The target was the 16S rRNA (guanine(966)-N(2))-methyltransferase RsmD from Alphaproteobacteria.

Target sequence: MRIISGKFRGRHLDTPQDKHTRPTSNRVRESIFNVLEHGLSIKWEGLHVLDLYAGTGALGIEALSRGSAFCLFIDHHPQAIDIIKKNAALFSHVALWKEEATHLKPNPYSPFDVVFLDPPYRKNLVPLTLKNLISSRYLKKGSYIIIETSSQEKMDIVNSFEILKEKKYGNTNVIFSQYMGIF

Starting minibinder sequence: SEEELRKLKEKAQKHKELYLEFRRKGADRESYEKVKKLFEEDKEEAKKLGDAELVDQIQFNIDKAEKQIRAN

In silico complex, binder last:
């Protein structure tokens, strides 16, 4: 696994040797960032990124390498925290929390511009995480939320999010969505 | 008044939900033009009530509907 583009392109990222973490492939990660940059016209400079259920941190690290201003990595597994520390060591504008994403403290930072959300395949983790992000003020109108799911799993995120694109990569489904705000 | 603002927010929320339903089912240009008009009416009410934050939020929704009109 490697950083695909940006200042640290080609740098190796550590992957877990055990079964509890499944890293996103280089091809899927490249396709996600192609959609973000070319499909959605995202420019990374100045953006704050949130990497939830971060695993190796590959998605957040790729955004940092492409010029994002800040990334918060969140995972509750101690082994994931150790891997993210090693993989993100090149970057000084990061934060790393060992927390449960469905029950976060109120956001001590500015709301995030781009959120990567790749929970384990358990029912209701996506809706619960999104509800917590809204209520704890991690999102602002226009925030992009990229959700990785099983291609057999159907998601209902209708009440505050617009689905912009949906891409299938074998057994992986990636939903590109945007937070529409609350009145 | 606070009651007028509350009623407007409820109405604007229903119009946003209508837009999102149109997005899910792949609605036609006419549908997006109708919901854009509803948003524009909500925006004018928000201006009269002096809620600048609500005006900005409704304008964001107008821009989203306008993008769909141009795409269809």
């Amino acid at each position: 696994m490697r950083i695909i583009s940006g200042k640290f392109r080609g740098r190796h990222l550590d992957t877990p040797q055990d079964k509890h973490t499944r890293p996103t492939s280089n091809r899927v990660r490249e396709s996600i960032f192609n959609v973000l940059e070319h499909g959605l016209s995202i420019k990374w400079e100045g953006l704050h990124v949130l990497d939830l259920y971060a695993g190796t941190g590959a998605l957040g690290i790729e955004a940092l390498s492409r010029g994002s201003a800040f990334c918060l990595f969140i995972d509750h597994h101690p082994q994931a925290i150790d891997i993210i520390k090693k993989n993100a060591a090149l970057f000084s504008h990061v934060a790393l929390w060992k927390e449960e994403a469905t029950h976060l403290k109120p956001n001590p930072y500015s709301p995030f511009d781009v959120v990567f959300l790749d929970p384990p395949y358990r029912k209701n983790l996506v809706p619960l995480t999104l509800k917590n992000l809204i209520s704890s003020r991690y999102l602002k109108k226009g925030s992009y939320i990229i959700i990785e799911t099983s291609s057999q799993e159907k998601m209902d995120i209708v009440n505050s999010f617009e689905i912009l694109k949906e891409k299938k990569y074998g057994n992986t489904n990636v939903i590109f969505s945007q937070y529409m705000g609350i009145f | 008044s606070e009651e007028e603002l509350r009623k407007l927010k409820e109405k604007a929320q229903k119009h946003k939900e209508l837009y999102l339903e149109f997005r899910r089912k792949g609605a036609d240009r006419e549908s997006y033009e109708k919901v854009k008009k509803l948003f524009e009416e909500d925006k004018e009410e928000a201006k009269k009530l002096g809620d600048a934050e609500l005006v900005d939020q409704i304008q964001f929704n107008i821009d989203k509907a306008e993008k769909q009109i141009r795409a269809n």

All structures and binding effects described here were predicted by computation, not observed in experiments.

The first mutant was D56E+F60V. In the binder's third helix, Asp56 formed a salt bridge with target Lys141, and Phe60 lay against target Lys141, Gly142 and Met180. If both mutations were made, the binder was predicted to bind far worse than the starting design, which remained the baseline. No reliable complex emerged. Glutamate kept the charge, but valine was probably too short to cover the surface under the phenyl ring.

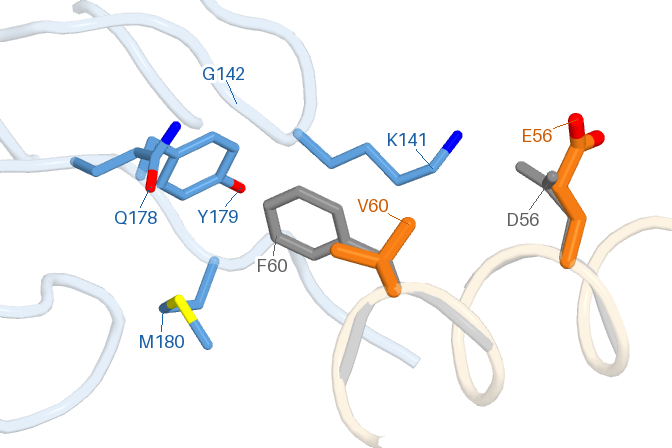
D56E+F60V overlaid on the baseline pose near target Lys141, Gly142 and Met180, with old side chains gray, new ones orange and target residues blue. Each close-up shows one of several predicted models, with close polar atoms joined by dashes; some don't hold up in repeat predictions, and the text doesn't count them.

S1N+K14Q changed the binder's N-terminal Ser1 and, in the first helix, Lys14, neither of which had a stable contact with the target. Once this mutant was considered, binding was expected to increase, and it became the baseline. Asn1 and Gln14 also stayed clear of the target, so the contacts did not explain the gain.

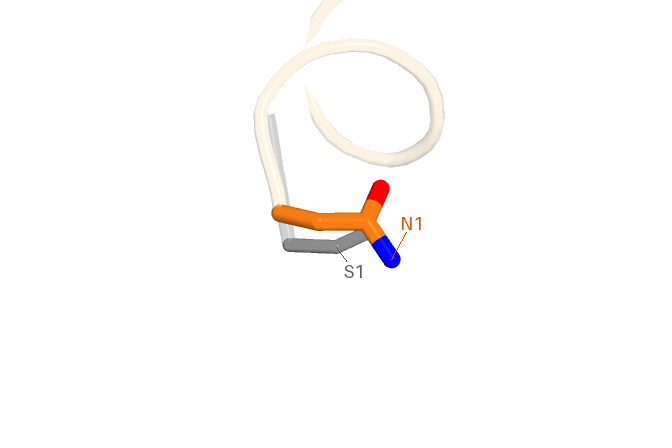
S1N, with no target residue close enough to draw.

K9R+L54K altered Lys9 in the first helix and Leu54 in the third, both resting on the target's terminal Phe183. For this mutant, predicted affinity fell far below the baseline, and the binder could not be placed with confidence. Arginine resembles lysine, so the likelier problem was swapping leucine for a charged residue beside an aromatic ring.

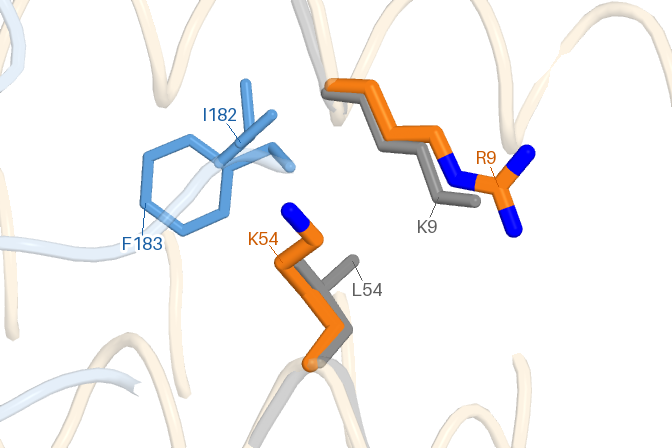
K9R+L54K overlaid on the baseline pose beside target Ile182 and Phe183.

In K16H+F60N, the binder gave up Lys16, which hydrogen-bonded to the backbone of target Gly181 and leaned on Phe183, along with the Phe60 ring over target Met180. Modelled binding was much weaker than the baseline's, with no dependable pose. Both replacements were polar, which may have suited this largely nonpolar surface poorly.

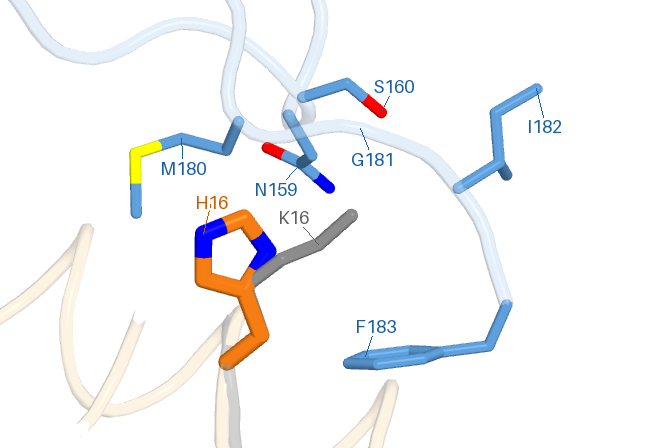
K16H overlaid on the baseline pose near target Met180, Gly181 and Phe183.

E17T+Q57Y replaced Glu17, which only grazed target Asn159, and Gln57, which hydrogen-bonded to the backbone of target Ile182 and touched Phe183. When introduced, the pair severely impaired predicted binding and left the binder's position uncertain. A rigid tyrosine may not have fitted where the slender glutamine approached the target backbone.

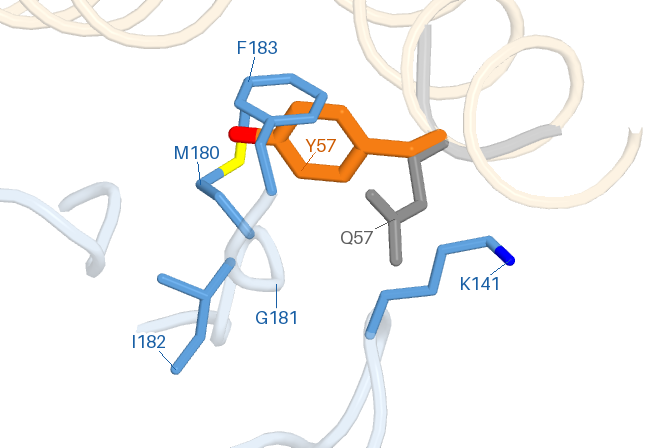
Q57Y overlaid on the baseline pose near target Lys141, Ile182 and Phe183.

A12R+R24Y changed two first-helix residues: Ala12, against target Phe183, and Arg24, which just brushed target Asn159. With these mutations, the binder was expected to bind far worse than the baseline, and no trustworthy complex was found. Alanine can sit very close to a ring, so arginine plausibly crowded the site, although Tyr24 could have contributed.

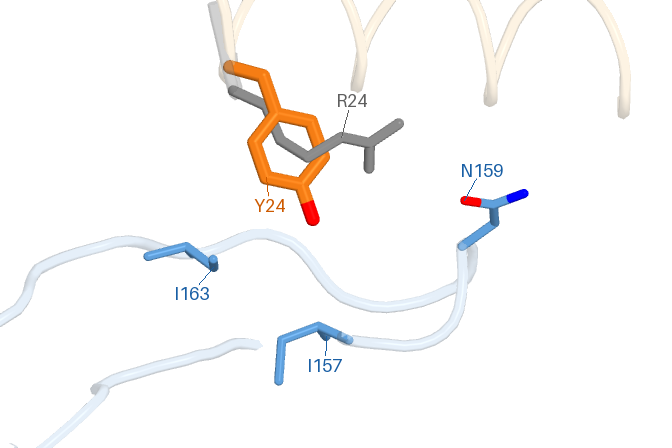
R24Y overlaid on the baseline pose near target Ile157, Asn159 and Ile163.

E17R+R23D involved the binder's peripheral Glu17, near target Asn159, and Arg23, which formed a salt bridge with target Glu162 and a hydrogen bond to the Ile163 backbone. Binding was expected to decrease sharply, and the model settled on no clear pose. Aspartate could supply neither of arginine's bonds and would probably have repelled Glu162.

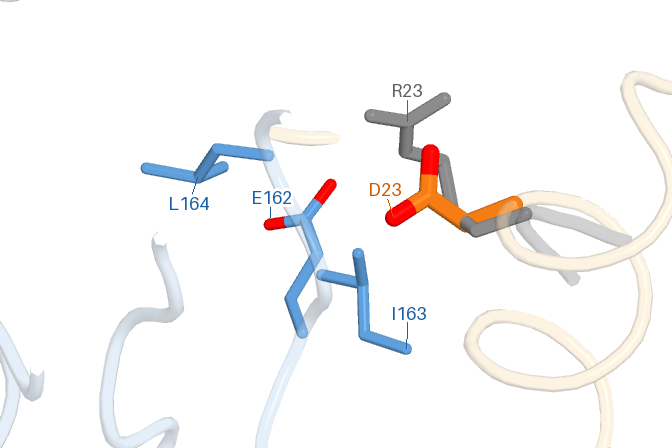
R23D overlaid on the baseline pose beside target Glu162, Ile163 and Leu164.

Y19H+F60V removed two binder rings that touched target Met180, those of Phe60 and of Tyr19, which also hydrogen-bonded to target Glu162. Computed affinity dropped far below the baseline, without a credible pose. Histidine may have been too short to reach Glu162, and valine at 60 had now accompanied a large loss with two different partners.

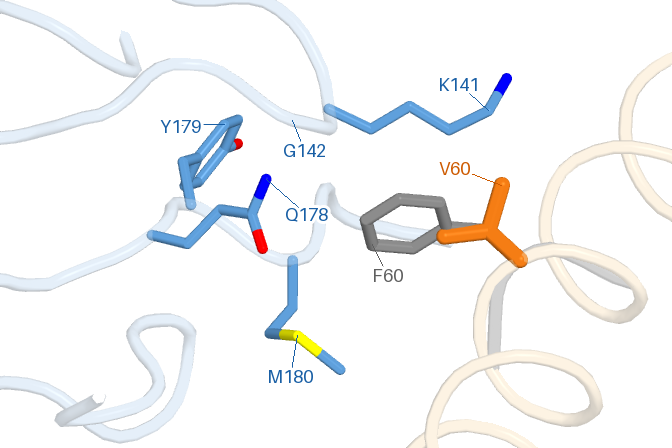
F60V overlaid on the baseline pose near target Lys141, Gly142 and Met180.

A12L+D56Q replaced Ala12, next to target Phe183, and Asp56, which in this baseline only skimmed target Lys141. This mutant's predicted binding was far weaker, and its placement was unresolved. Since both nonpolar leucine and charged arginine at 12 had fared badly, size seemed the likelier obstacle, though neither was tested alone.

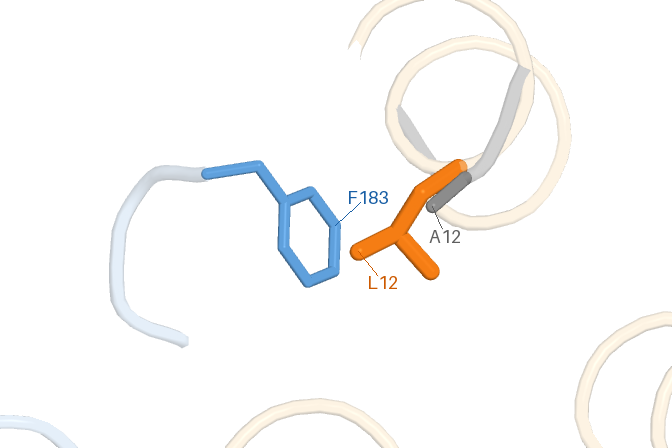
A12L overlaid on the baseline pose beside target Phe183.

I58L+F60L changed Ile58, which touched target Phe183, and Phe60, which covered target Lys141, Gly142 and Met180. Together the mutations greatly impaired modelled binding, yielding no reliable complex. Both preserved hydrophobicity, which suggested that shape mattered too: leucine lacks the flat face that a ring can lay over a glycine.

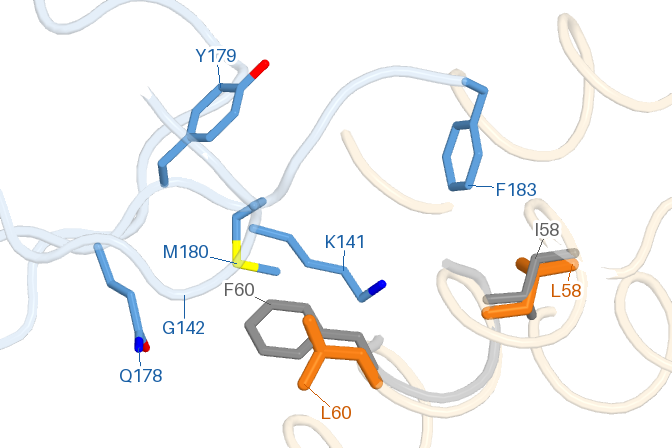
I58L+F60L overlaid on the baseline pose near target Gly142, Met180 and Phe183.

I58M+F60L varied the same binder residues, Ile58 at target Phe183 and Phe60 at the Gly142 patch. If these mutations were made, predicted binding was again far worse than the baseline, with no convincing pose. Every mutant lacking Phe60 had now lost heavily, which pointed to the ring, although it was never changed by itself.

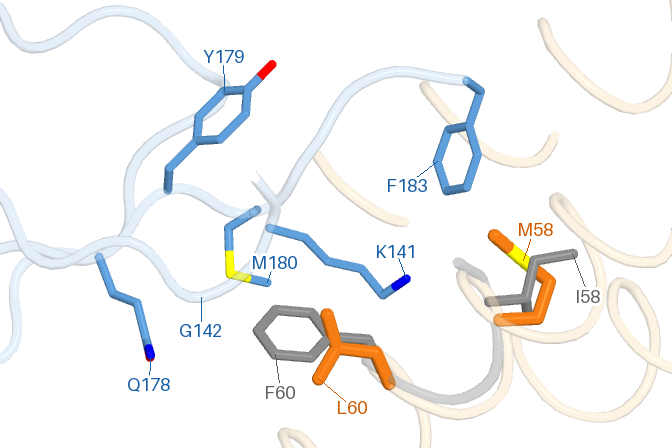
I58M+F60L overlaid on the baseline pose near target Gly142, Met180 and Phe183.

K16P+L20I altered neighbouring turns of the first helix, where Lys16 met target Gly181 and Phe183, and Leu20 rested on target Ser160 and Glu162. Binding was expected to decrease steeply, and the binder found no well-defined position. Proline interrupts a helix's backbone hydrogen bonds and probably distorted this one, while beta-branched isoleucine is also less favourable in helices than leucine.

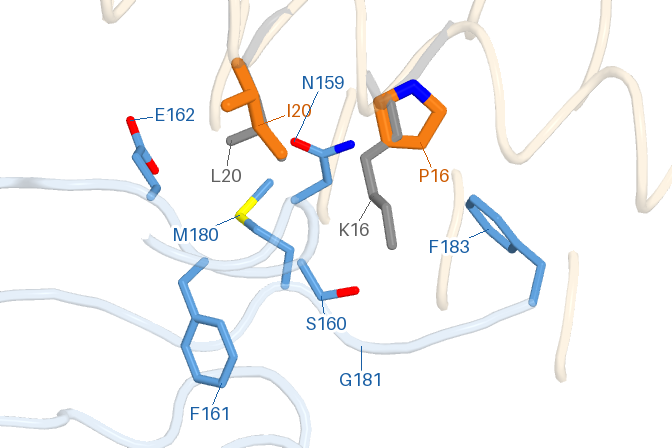
K16P+L20I overlaid on the baseline pose near target Ser160, Glu162, Gly181 and Phe183.

K16M+N61D replaced Lys16, with its hydrogen bond to target Gly181 and contact with Phe183, and third-helix Asn61, which lightly touched target Met180 and Phe183. For this mutant, predicted affinity rose greatly, and it became the baseline. Met16 gave up the hydrogen bond but nestled against both Met180 and Phe183, while Asp61 formed a salt bridge with target Lys141. Elsewhere in the binder, Gln13 gained a hydrogen bond to the Phe183 backbone, and Leu20 reached Met180. A flexible, helix-friendly nonpolar chain and a new charge pair could both have helped, and their shares could not be separated.

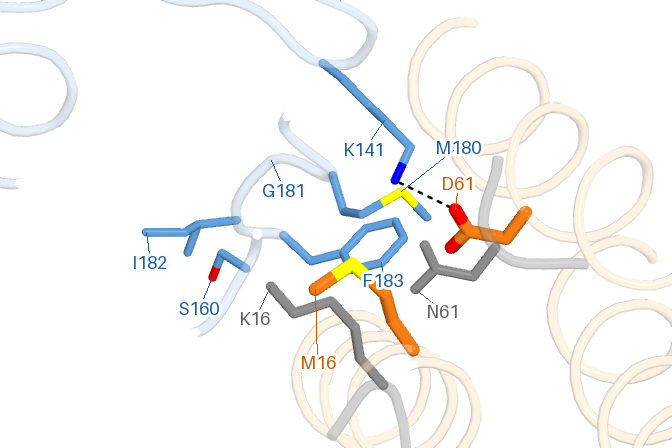
K16M+N61D near target Lys141, Met180, Gly181 and Phe183.

D63K+A71K changed Asp63 and Ala71, third-helix residues with no lasting target contact. Modelled binding was stronger than that of the baseline, and both mutations were carried forward. Neither lysine engaged the target steadily, so any benefit was presumably indirect, perhaps through the binder's overall charge or helix stability.

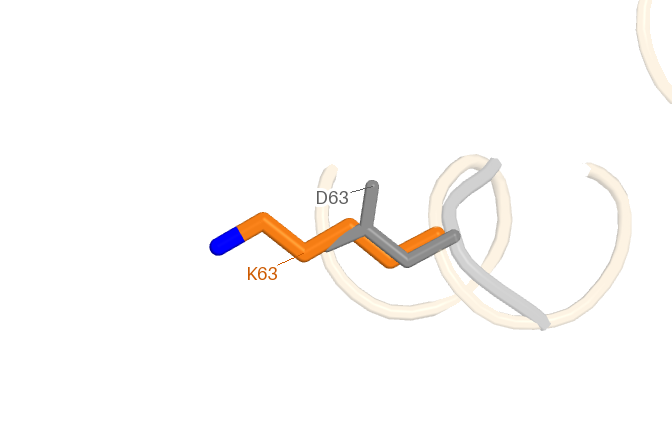
D63K, with no target residue within drawing range.

Q13E+Q57N replaced Gln13, which touched target Phe183 and hydrogen-bonded to its backbone, and Gln57, which lay against target Lys141 and Phe183. When introduced, the pair badly impaired predicted binding, leaving no secure pose. Glutamate lacks glutamine's hydrogen-bond donor and may have been repelled by the target's terminal carboxylate. Asparagine, one carbon shorter, may have fitted less well at 57.

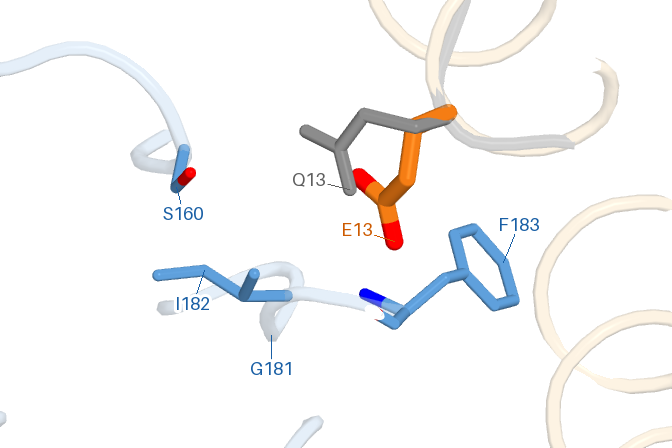
Q13E overlaid on the baseline pose near target Gly181, Ile182 and Phe183.

Q14K+D61L restored the original lysine at binder position 14, which made no steady contact, and removed Asp61, the partner of target Lys141. With these mutations, the binder was predicted to bind worse, and the baseline stood. Lys14 stayed off the target, while Leu61 settled on Phe183. Binder Asp56 took over the salt bridge to Lys141, Met16 reached target Ser160, and Gln57 hydrogen-bonded to the target's Ile182 backbone, but Tyr19 lost contact with Met180. The new contacts apparently did not make up for what was lost.

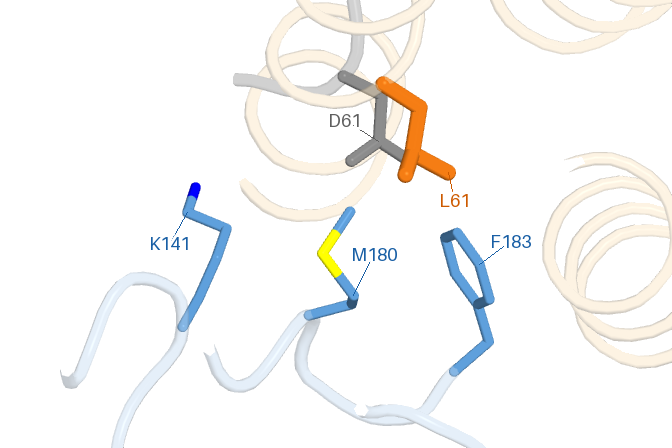
D61L near target Lys141, Met180 and Phe183.

I58L+D61L changed binder Ile58, on target Phe183, and Asp61, paired with target Lys141. Once this mutant was considered, binding was expected to decrease, and it was not kept. Both leucines touched Phe183, and Asp56 again paired with Lys141. Two losses sharing D61L suggested that aspartate served this position better than added hydrophobic contact. The pose survived with Leu58, which also hinted that F60L had caused the earlier collapse, albeit in a different baseline.

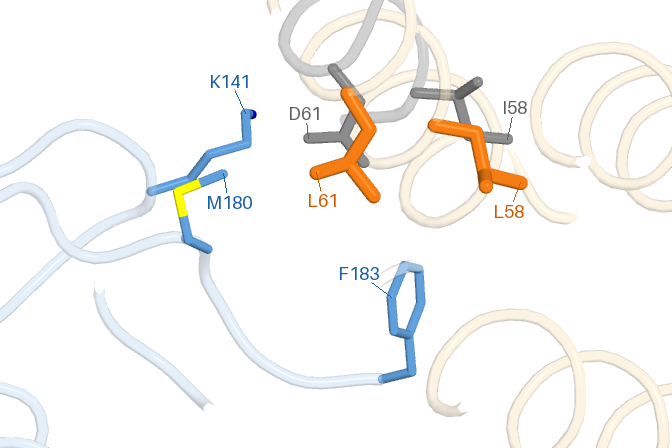
I58L+D61L near target Lys141, Met180 and Phe183.

The best design overall combined S1N+K14Q+K16M+N61D+D63K+A71K. It had a confidently modelled interface and was predicted to bind far better than the start.

Final sequence: NEEELRKLKEKAQQHMELYLEFRRKGADRESYEKVKKLFEEDKEEAKKLGDAELVDQIQFDIKKAEKQIRKN

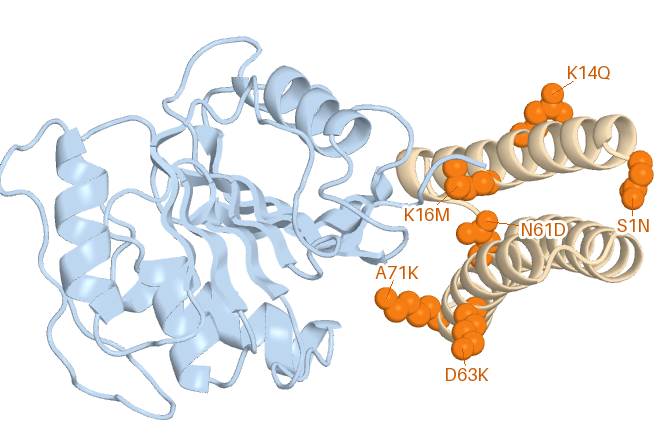
The final complex, with the target pale blue, the binder pale orange and side chains that differ from the start as orange spheres.

The predictions favoured a binder that enclosed target Phe183 between two helices, using a small Ala12, nonpolar Met16, Leu54 and Ile58, and the long chains of Lys9, Gln13 and Gln57, with Gln13 also bonding to its backbone. Around target Met180 they favoured Met16, Tyr19, Leu20 and an aromatic Phe60 extending over Gly142. Complementary polar groups completed the interface: Asp61 for target Lys141, and Tyr19, Arg23 and Lys64 for target Glu162, with the latter two also hydrogen-bonding to target Ile163 and Gln178, respectively.

Because mutations came in pairs, the warnings for single positions were inferences. The predictions argued against bulk at binder position 12, proline at 16, acids at 13 or 23, a charge at 54, a shorter or bulkier residue at 57, a smaller, nonaromatic one at 60, and leucine in place of Asp61.